Interviewer: The target is L-rhamnose 1-epimerase from Pseudoruegeria sp. SK021: MMRYGMIIGLHADKIDEYKALHAKVWPDVLAAISRNGVRNFTIFLREPENLLFGVFDYDGDDYAEAARRIDADPVTQQWYKVTEPCQKPLPSRSDGEWWSFMENVFHLD

The starting minibinder is: GIKMIVAGNIIYIIKKAKVPEEELEKASEKMKDAAKILKEKFPEYDVELIELNGGLFVFVFDKKGEPFTEEEVKEIKEVAEKILN

Structure prediction before any mutation:
Amino acid sequence: MMRYGMIIGLHADKIDEYKALHAKVWPDVLAAISRNGVRNFTIFLREPENLLFGVFDYDGDDYAEAARRIDADPVTQQWYKVTEPCQKPLPSRSDGEWWSFMENVFHLD
Amino acid sequence: GIKMIVAGNIIYIIKKAKVPEEELEKASEKMKDAAKILKEKFPEYDVELIELNGGLFVFVFDKKGEPFTEEEVKEIKEVAEKILN
Repeated sequence: MMRYGMIIGLHADKIDEYKALHAKVWPDVLAAISRNGVRNFTIFLREPENLLFGVFDYDGDDYAEAARRIDADPVTQQWYKVTEPCQKPLPSRSDGEWWSFMENVFHLD
Repeated sequence: GIKMIVAGNIIYIIKKAKVPEEELEKASEKMKDAAKILKEKFPEYDVELIELNGGLFVFVFDKKGEPFTEEEVKEIKEVAEKILN
């Protein structure tokens, strides 16, 4: 099982909205994430820097393909229409990135 | 004031209690009382209060997975504004 870490900014005037949306994520979004092998998905918010840290495990052998399947689900696309306006991609993001993925530098079971 | 989000088949009503930390427990009791009133006024919906850090309160309305009509959204907003403001 591989662990991924990703980071993105959050617009200051969207913090309460983002928190409210994630207090009750749509069941079909949760289902799309889970059936494609994503486990232990947690998002942390650091104020006042307004940075989101996503951490999850992937239970599979091709995360790039799993990510494509999650994103291709129409319910996930509708979810992004409400969450992405809250988010502020890092200036240093690679081309095609929304969330920026981070290097794993330590792990302890 | 309150802010309302209609997203998918769920309505989120957001109330931020702008009170000192020592008054947050009293604010929580007021919001729990408001949630009881909202549940009584809308028995046909699943109504849930979610309390977040810093005095952020989220009232979640779910019509058992069905979309709300524009009239239902308007009524929920009007009733919530009366109770929460």

Designer: All structures and binding effects here are predicted from modelled interfaces, not measured.

Interviewer: Briefly, what do the binder mutations K16E and L56V do to binding?

Designer: They greatly impair it, by prediction. On strand 2, K16 forms a salt bridge with target D16, whereas glutamate puts like charges together. On strand 4, L56 rests against target D16 and K19, but the shorter valine only grazes D16.

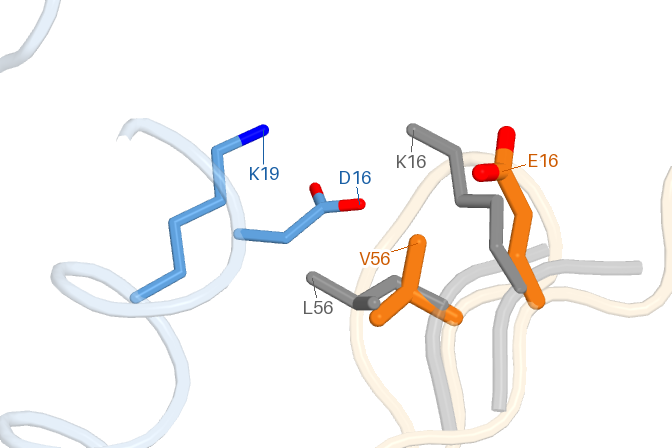
K16E and L56V near target D16 and K19, with old side chains gray, new ones orange and target residues blue. Each close-up shows one of several predicted models, with close polar atoms joined by dashes; the text goes by what most predictions agree on, which may be fewer bonds.

Interviewer: Which way does binding move with A7I and G8L?

Designer: Sharply downward in the model. Isoleucine on strand 1 reaches target V82 but loses alanine's backbone hydrogen bond to target W26. In the adjoining loop, leucine gives up glycine's faint touch on W26. The added bulk may fit poorly here.

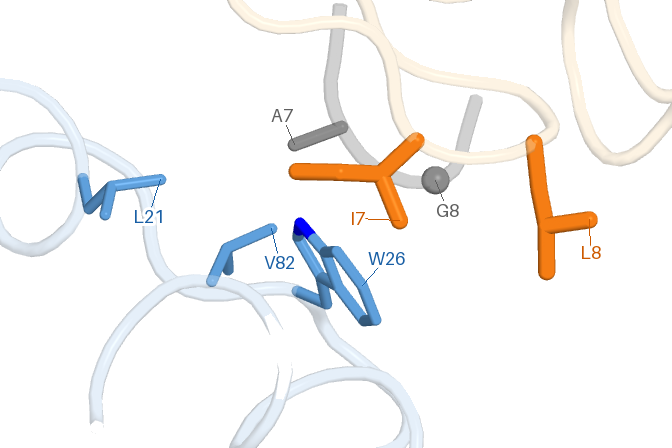
A7I and G8L near target L21, W26 and V82.

Interviewer: Suppose I introduce I10Y and K16R. What happens?

Designer: Predicted binding increases, and this becomes the working design. On strand 2, tyrosine lies against target W26, which isoleucine hardly reaches, plausibly because two aromatic rings meet well. Arginine keeps the salt bridge to target D16, though it nears the positive target K19. Either mutation could contribute.

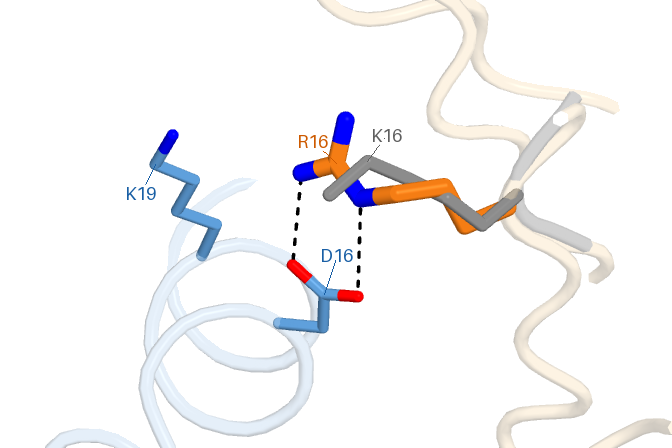
K16R beside target D16 and K19.

Interviewer: Is the effect of A7M, I50M and L56Q positive, negative or null?

Designer: Negative for predicted affinity. M7 adds contact with target K81, and M50 on strand 3 still meets target A23. Q56 hydrogen-bonds to the backbone of target D16 but leaves K19, while binder K3 loses its salt bridge to target E17. The new contacts apparently don't compensate.

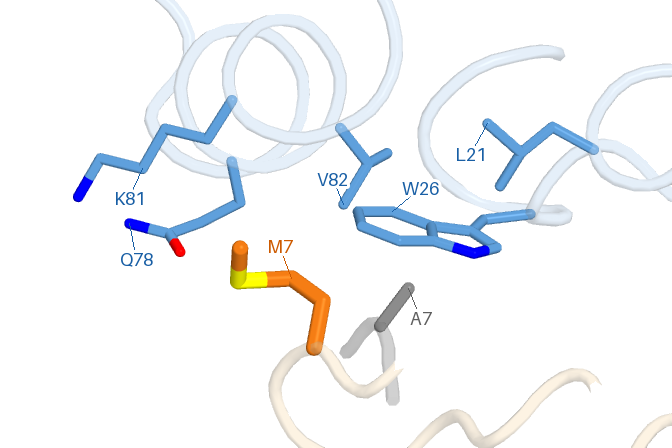
A7M near target W26, K81 and V82.

Interviewer: Do R16K, D33E and K63R make a weaker binder?

Designer: Not weaker, just about equivalent in the model, so R16 stays. Lysine also pairs with target D16, suggesting either positive side chain serves. Position 33 in helix 1 and loop position 63 make no lasting target contact.

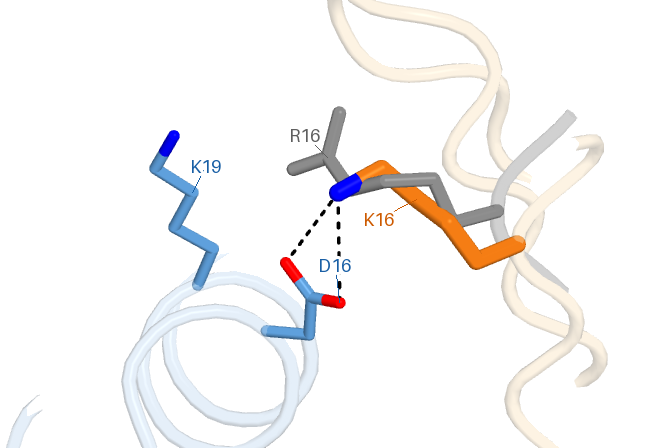
R16K beside target D16 and K19.

Interviewer: Tell me whether K3R and Y10F affect binding.

Designer: They don't appear to in the predictions, and neither is kept. On strand 1, arginine loses lysine's salt bridge to target E17. Phenylalanine contacts target K24, W26 and P27, so tyrosine's hydroxyl may be dispensable, although a gain could be masking a loss.

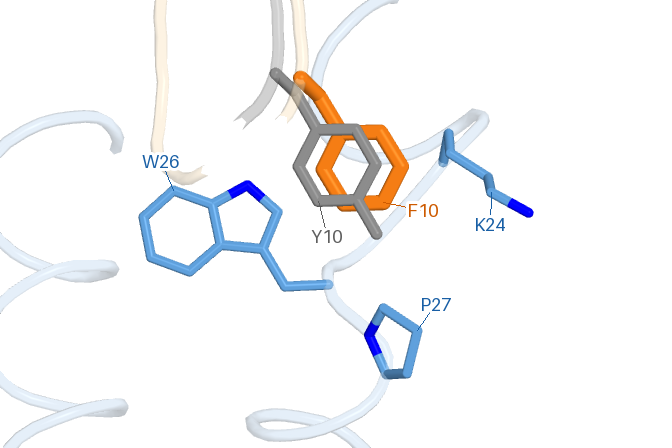
Y10F near target K24, W26 and P27.

Interviewer: What about Y10A, L52P and V60A?

Designer: They impair predicted binding. A10 scarcely reaches target W26, and A60 on strand 4 scarcely reaches target K24. On strand 3, L52 covers target K19 and A23, while proline only brushes A23 and suits strands poorly. All three give up nonpolar contact.

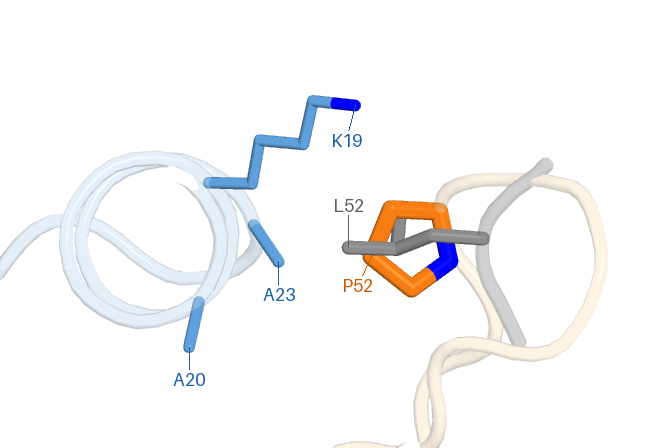
L52P near target K19, A20 and A23.

Interviewer: In which direction do A7L, E48S and V60A shift binding?

Designer: Downward, as modelled. L7 meets the same target residues as alanine, W26 and V82, and A60 still meets target K24. The clearest loss is on strand 3, where serine cannot replace E48's salt bridge to that lysine.

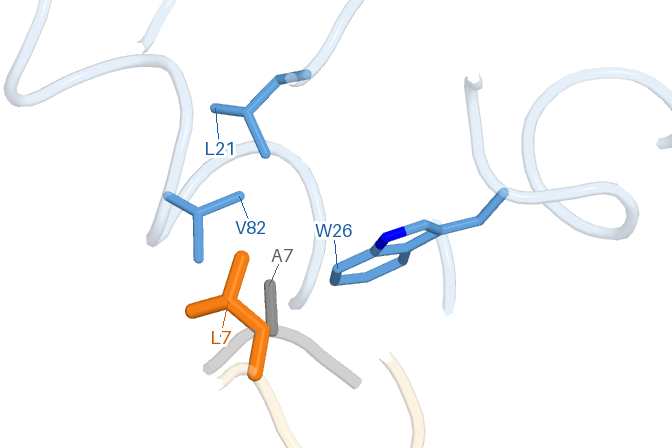
A7L near target L21, W26 and V82.

Interviewer: What happens if I introduce K3M and L52V?

Designer: Predicted binding stays put, as does the working design. Methionine drops the salt bridge to target E17, which again looks expendable. Valine keeps target K19 but leaves A23, while binder I50 picks up target K24, perhaps compensating.

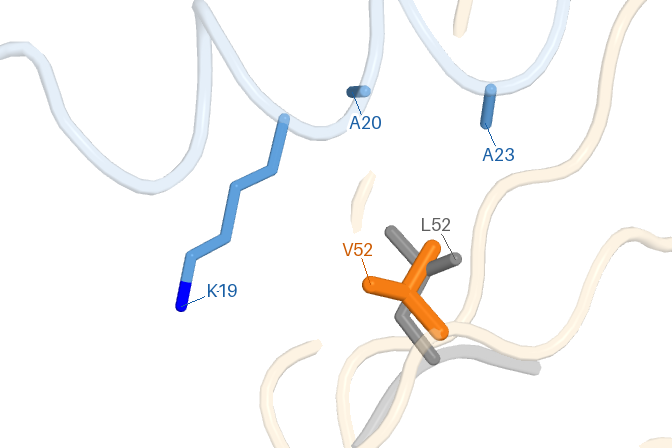
L52V near target K19, A20 and A23.

Interviewer: Are I14L and E48R positive, negative or null for affinity?

Designer: Negative, by prediction. On strand 2, leucine keeps target A20 and trades E17 for D16. Arginine at 48 removes the salt bridge to target K24 and matches its charge. Both variants lacking E48 decline, suggesting that pairing matters.

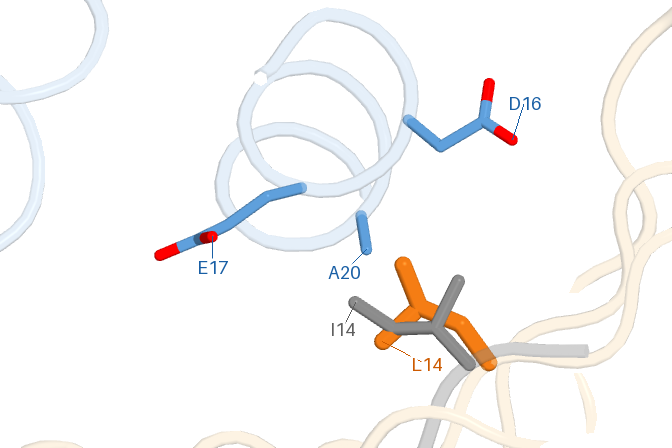
I14L near target D16, E17 and A20.

Interviewer: Might A7T, G8S and L49Y weaken the binder?

Designer: Yes, it is predicted to be much weaker, and it sits differently on the target. T7 leaves target W26 and V82 and hydrogen-bonds to target D28. Neither S8 nor Y49, on strand 3, holds a target contact. With the whole binder shifted, the cause is hard to place.

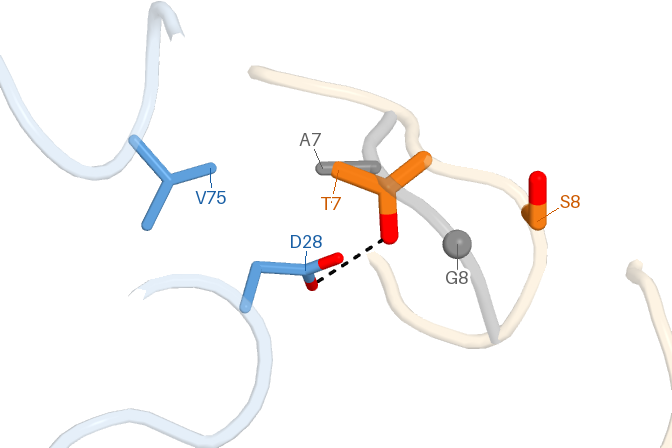
A7T and G8S with target D28 and V75, the old binder laid onto the new pose.

Interviewer: Do D62E, E72Q and I83L affect binding?

Designer: They seem to: predicted binding improves, and this variant becomes the working design. Position 62 on strand 4 and positions 72 and 83 in helix 2 make no sustained target contact before or after. Binder I5 newly meets target V82, but the contacts don't really explain the gain.

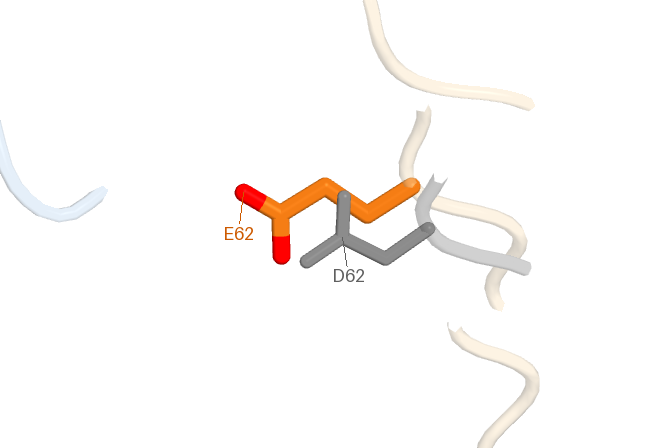
D62E, with no target residue close enough to be drawn.

Interviewer: Briefly, A7V and R16I?

Designer: They severely impair modelled binding. Valine keeps target W26 and adds V82. Isoleucine touches target D16 but cannot pair with its charge. The lost salt bridge, a branched side chain at 7, or both could be responsible.

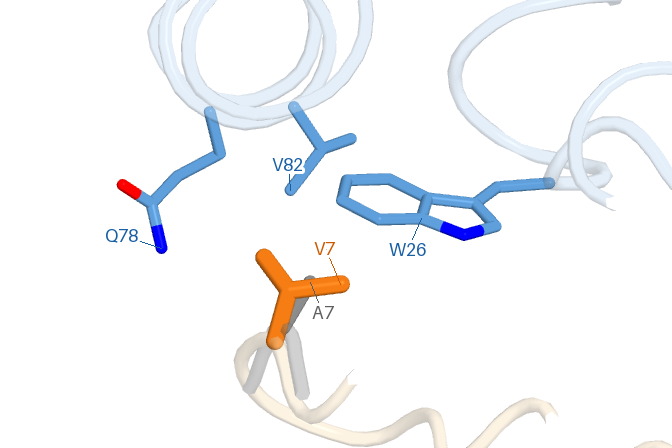
A7V near target W26, Q78 and V82.

Interviewer: Which way does binding go with A7K and L56A?

Designer: Downward in the predictions. Lysine keeps target W26, reaches V82 and hydrogen-bonds to Q78, but brings its charge near target K81. A56 loses target K19 and only skims D16. More contacts at 7 again bring no overall benefit.

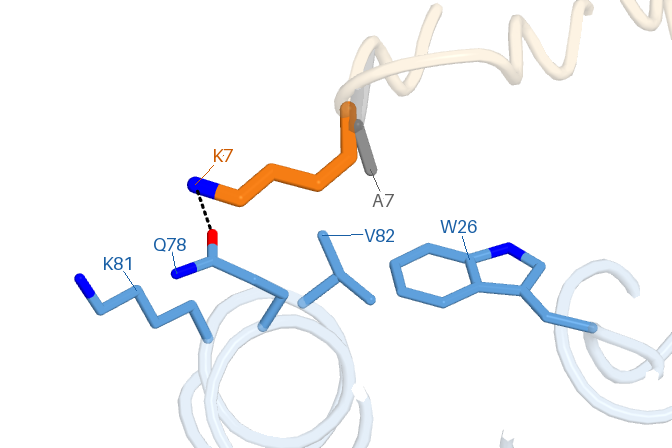
A7K near target W26, Q78, K81 and V82.

Interviewer: Say I introduce Y10N and L52D. What then?

Designer: Expected binding decreases. Asparagine still touches target W26, but without an aromatic face. Aspartate loses both target K19 and A23 and forms no salt bridge with the lysine, so this spot seems to prefer a nonpolar side chain.

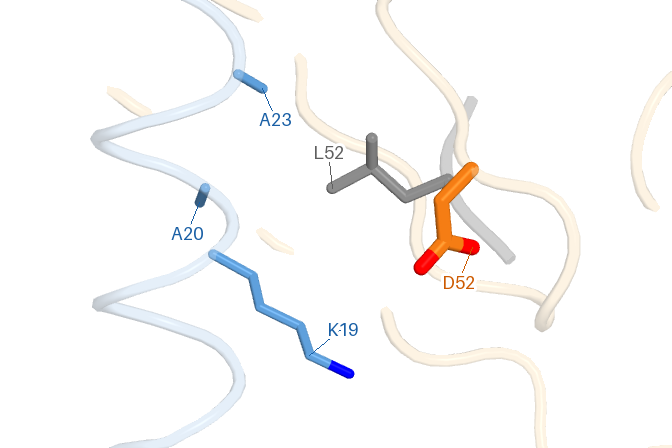
L52D near target K19, A20 and A23.

Interviewer: Is the effect of L52V with L56T positive, negative or null?

Designer: Strongly negative, as computed. V52 again keeps target K19 and loses A23, while T56 loses K19 and hardly meets target D16. Since an earlier variant tolerates L52V, threonine is the likelier cause, though the two losses may compound.

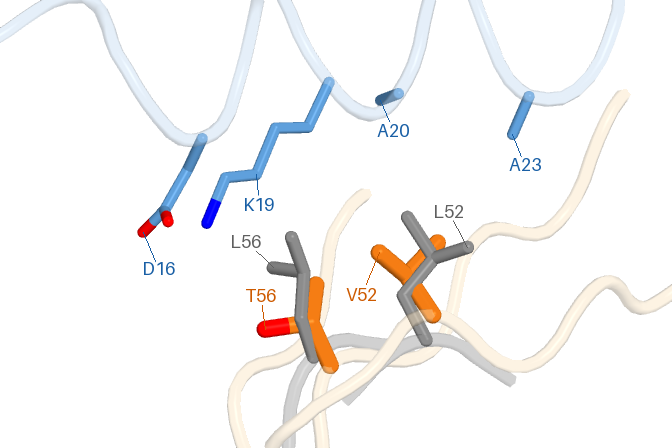
L52V and L56T near target D16, K19, A20 and A23.

Interviewer: Do Y10H, L52F and L56V make a weaker binder?

Designer: Yes, far weaker in the model. H10 keeps target W26, and F52 keeps target K19 and A23, but V56 holds only target D16. A new salt bridge from binder D46 to target K24 doesn't rescue it. Every replacement for L56 loses K19, which may explain the shared decline.

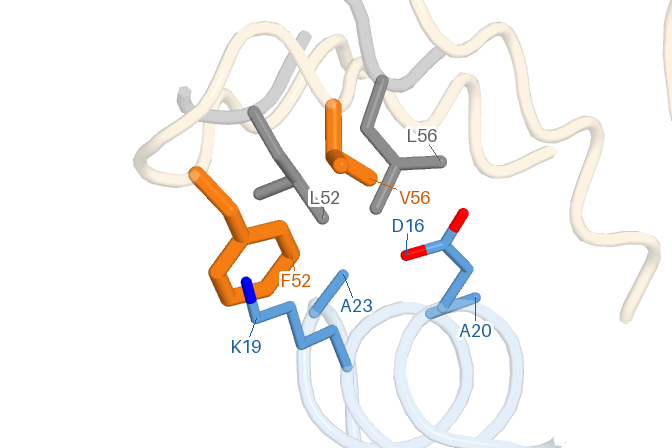
L52F and L56V near target D16, K19, A20 and A23.

Interviewer: Which design is best overall?

Designer: The one carrying I10Y, K16R, D62E, E72Q and I83L, which has a confidently modelled interface and is predicted to bind better than the start: GIKMIVAGNYIYIIKRAKVPEEELEKASEKMKDAAKILKEKFPEYDVELIELNGGLFVFVFEKKGEPFTEEQVKEIKEVAEKLLN

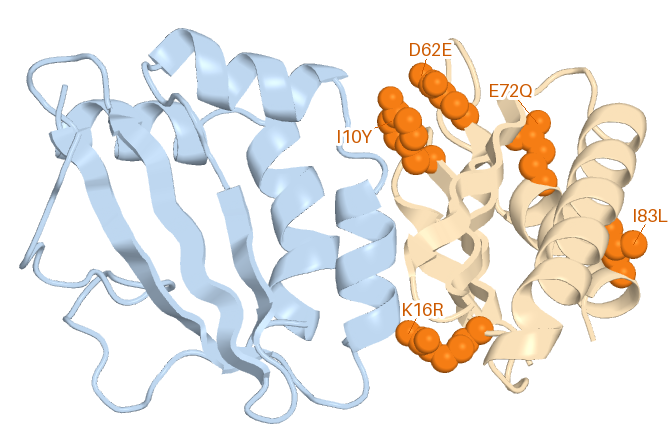
The final complex, with the target pale blue, the binder pale orange and side chains changed from the start as orange spheres.

Interviewer: What does this target want from a binder?

Designer: The predictions favor a largely nonpolar sheet against the target's helix from D16 to A23 and the following K24 and W26. Binder I5, I14, I50, L52, V58 and V60 supply much of that surface, with L56 spanning target D16 and K19. Around target W26, they favor a small alanine at 7 and tyrosine or phenylalanine at 10. Binder Y12, never varied, hydrogen-bonds to W26 and the backbone of K24.

They also favor lysine or arginine at 16 opposite target D16, and glutamate at 48 opposite target K24, while binder K3 looks more negotiable. Mutations always come in groups here, so these preferences are inferences. On that evidence, avoid removing or reversing the charges at 16 and 48, putting proline or aspartate at 52, enlarging A7 or replacing L56. At those last two positions, side chains that branch next to the backbone, such as valine and threonine, accompany the largest predicted losses.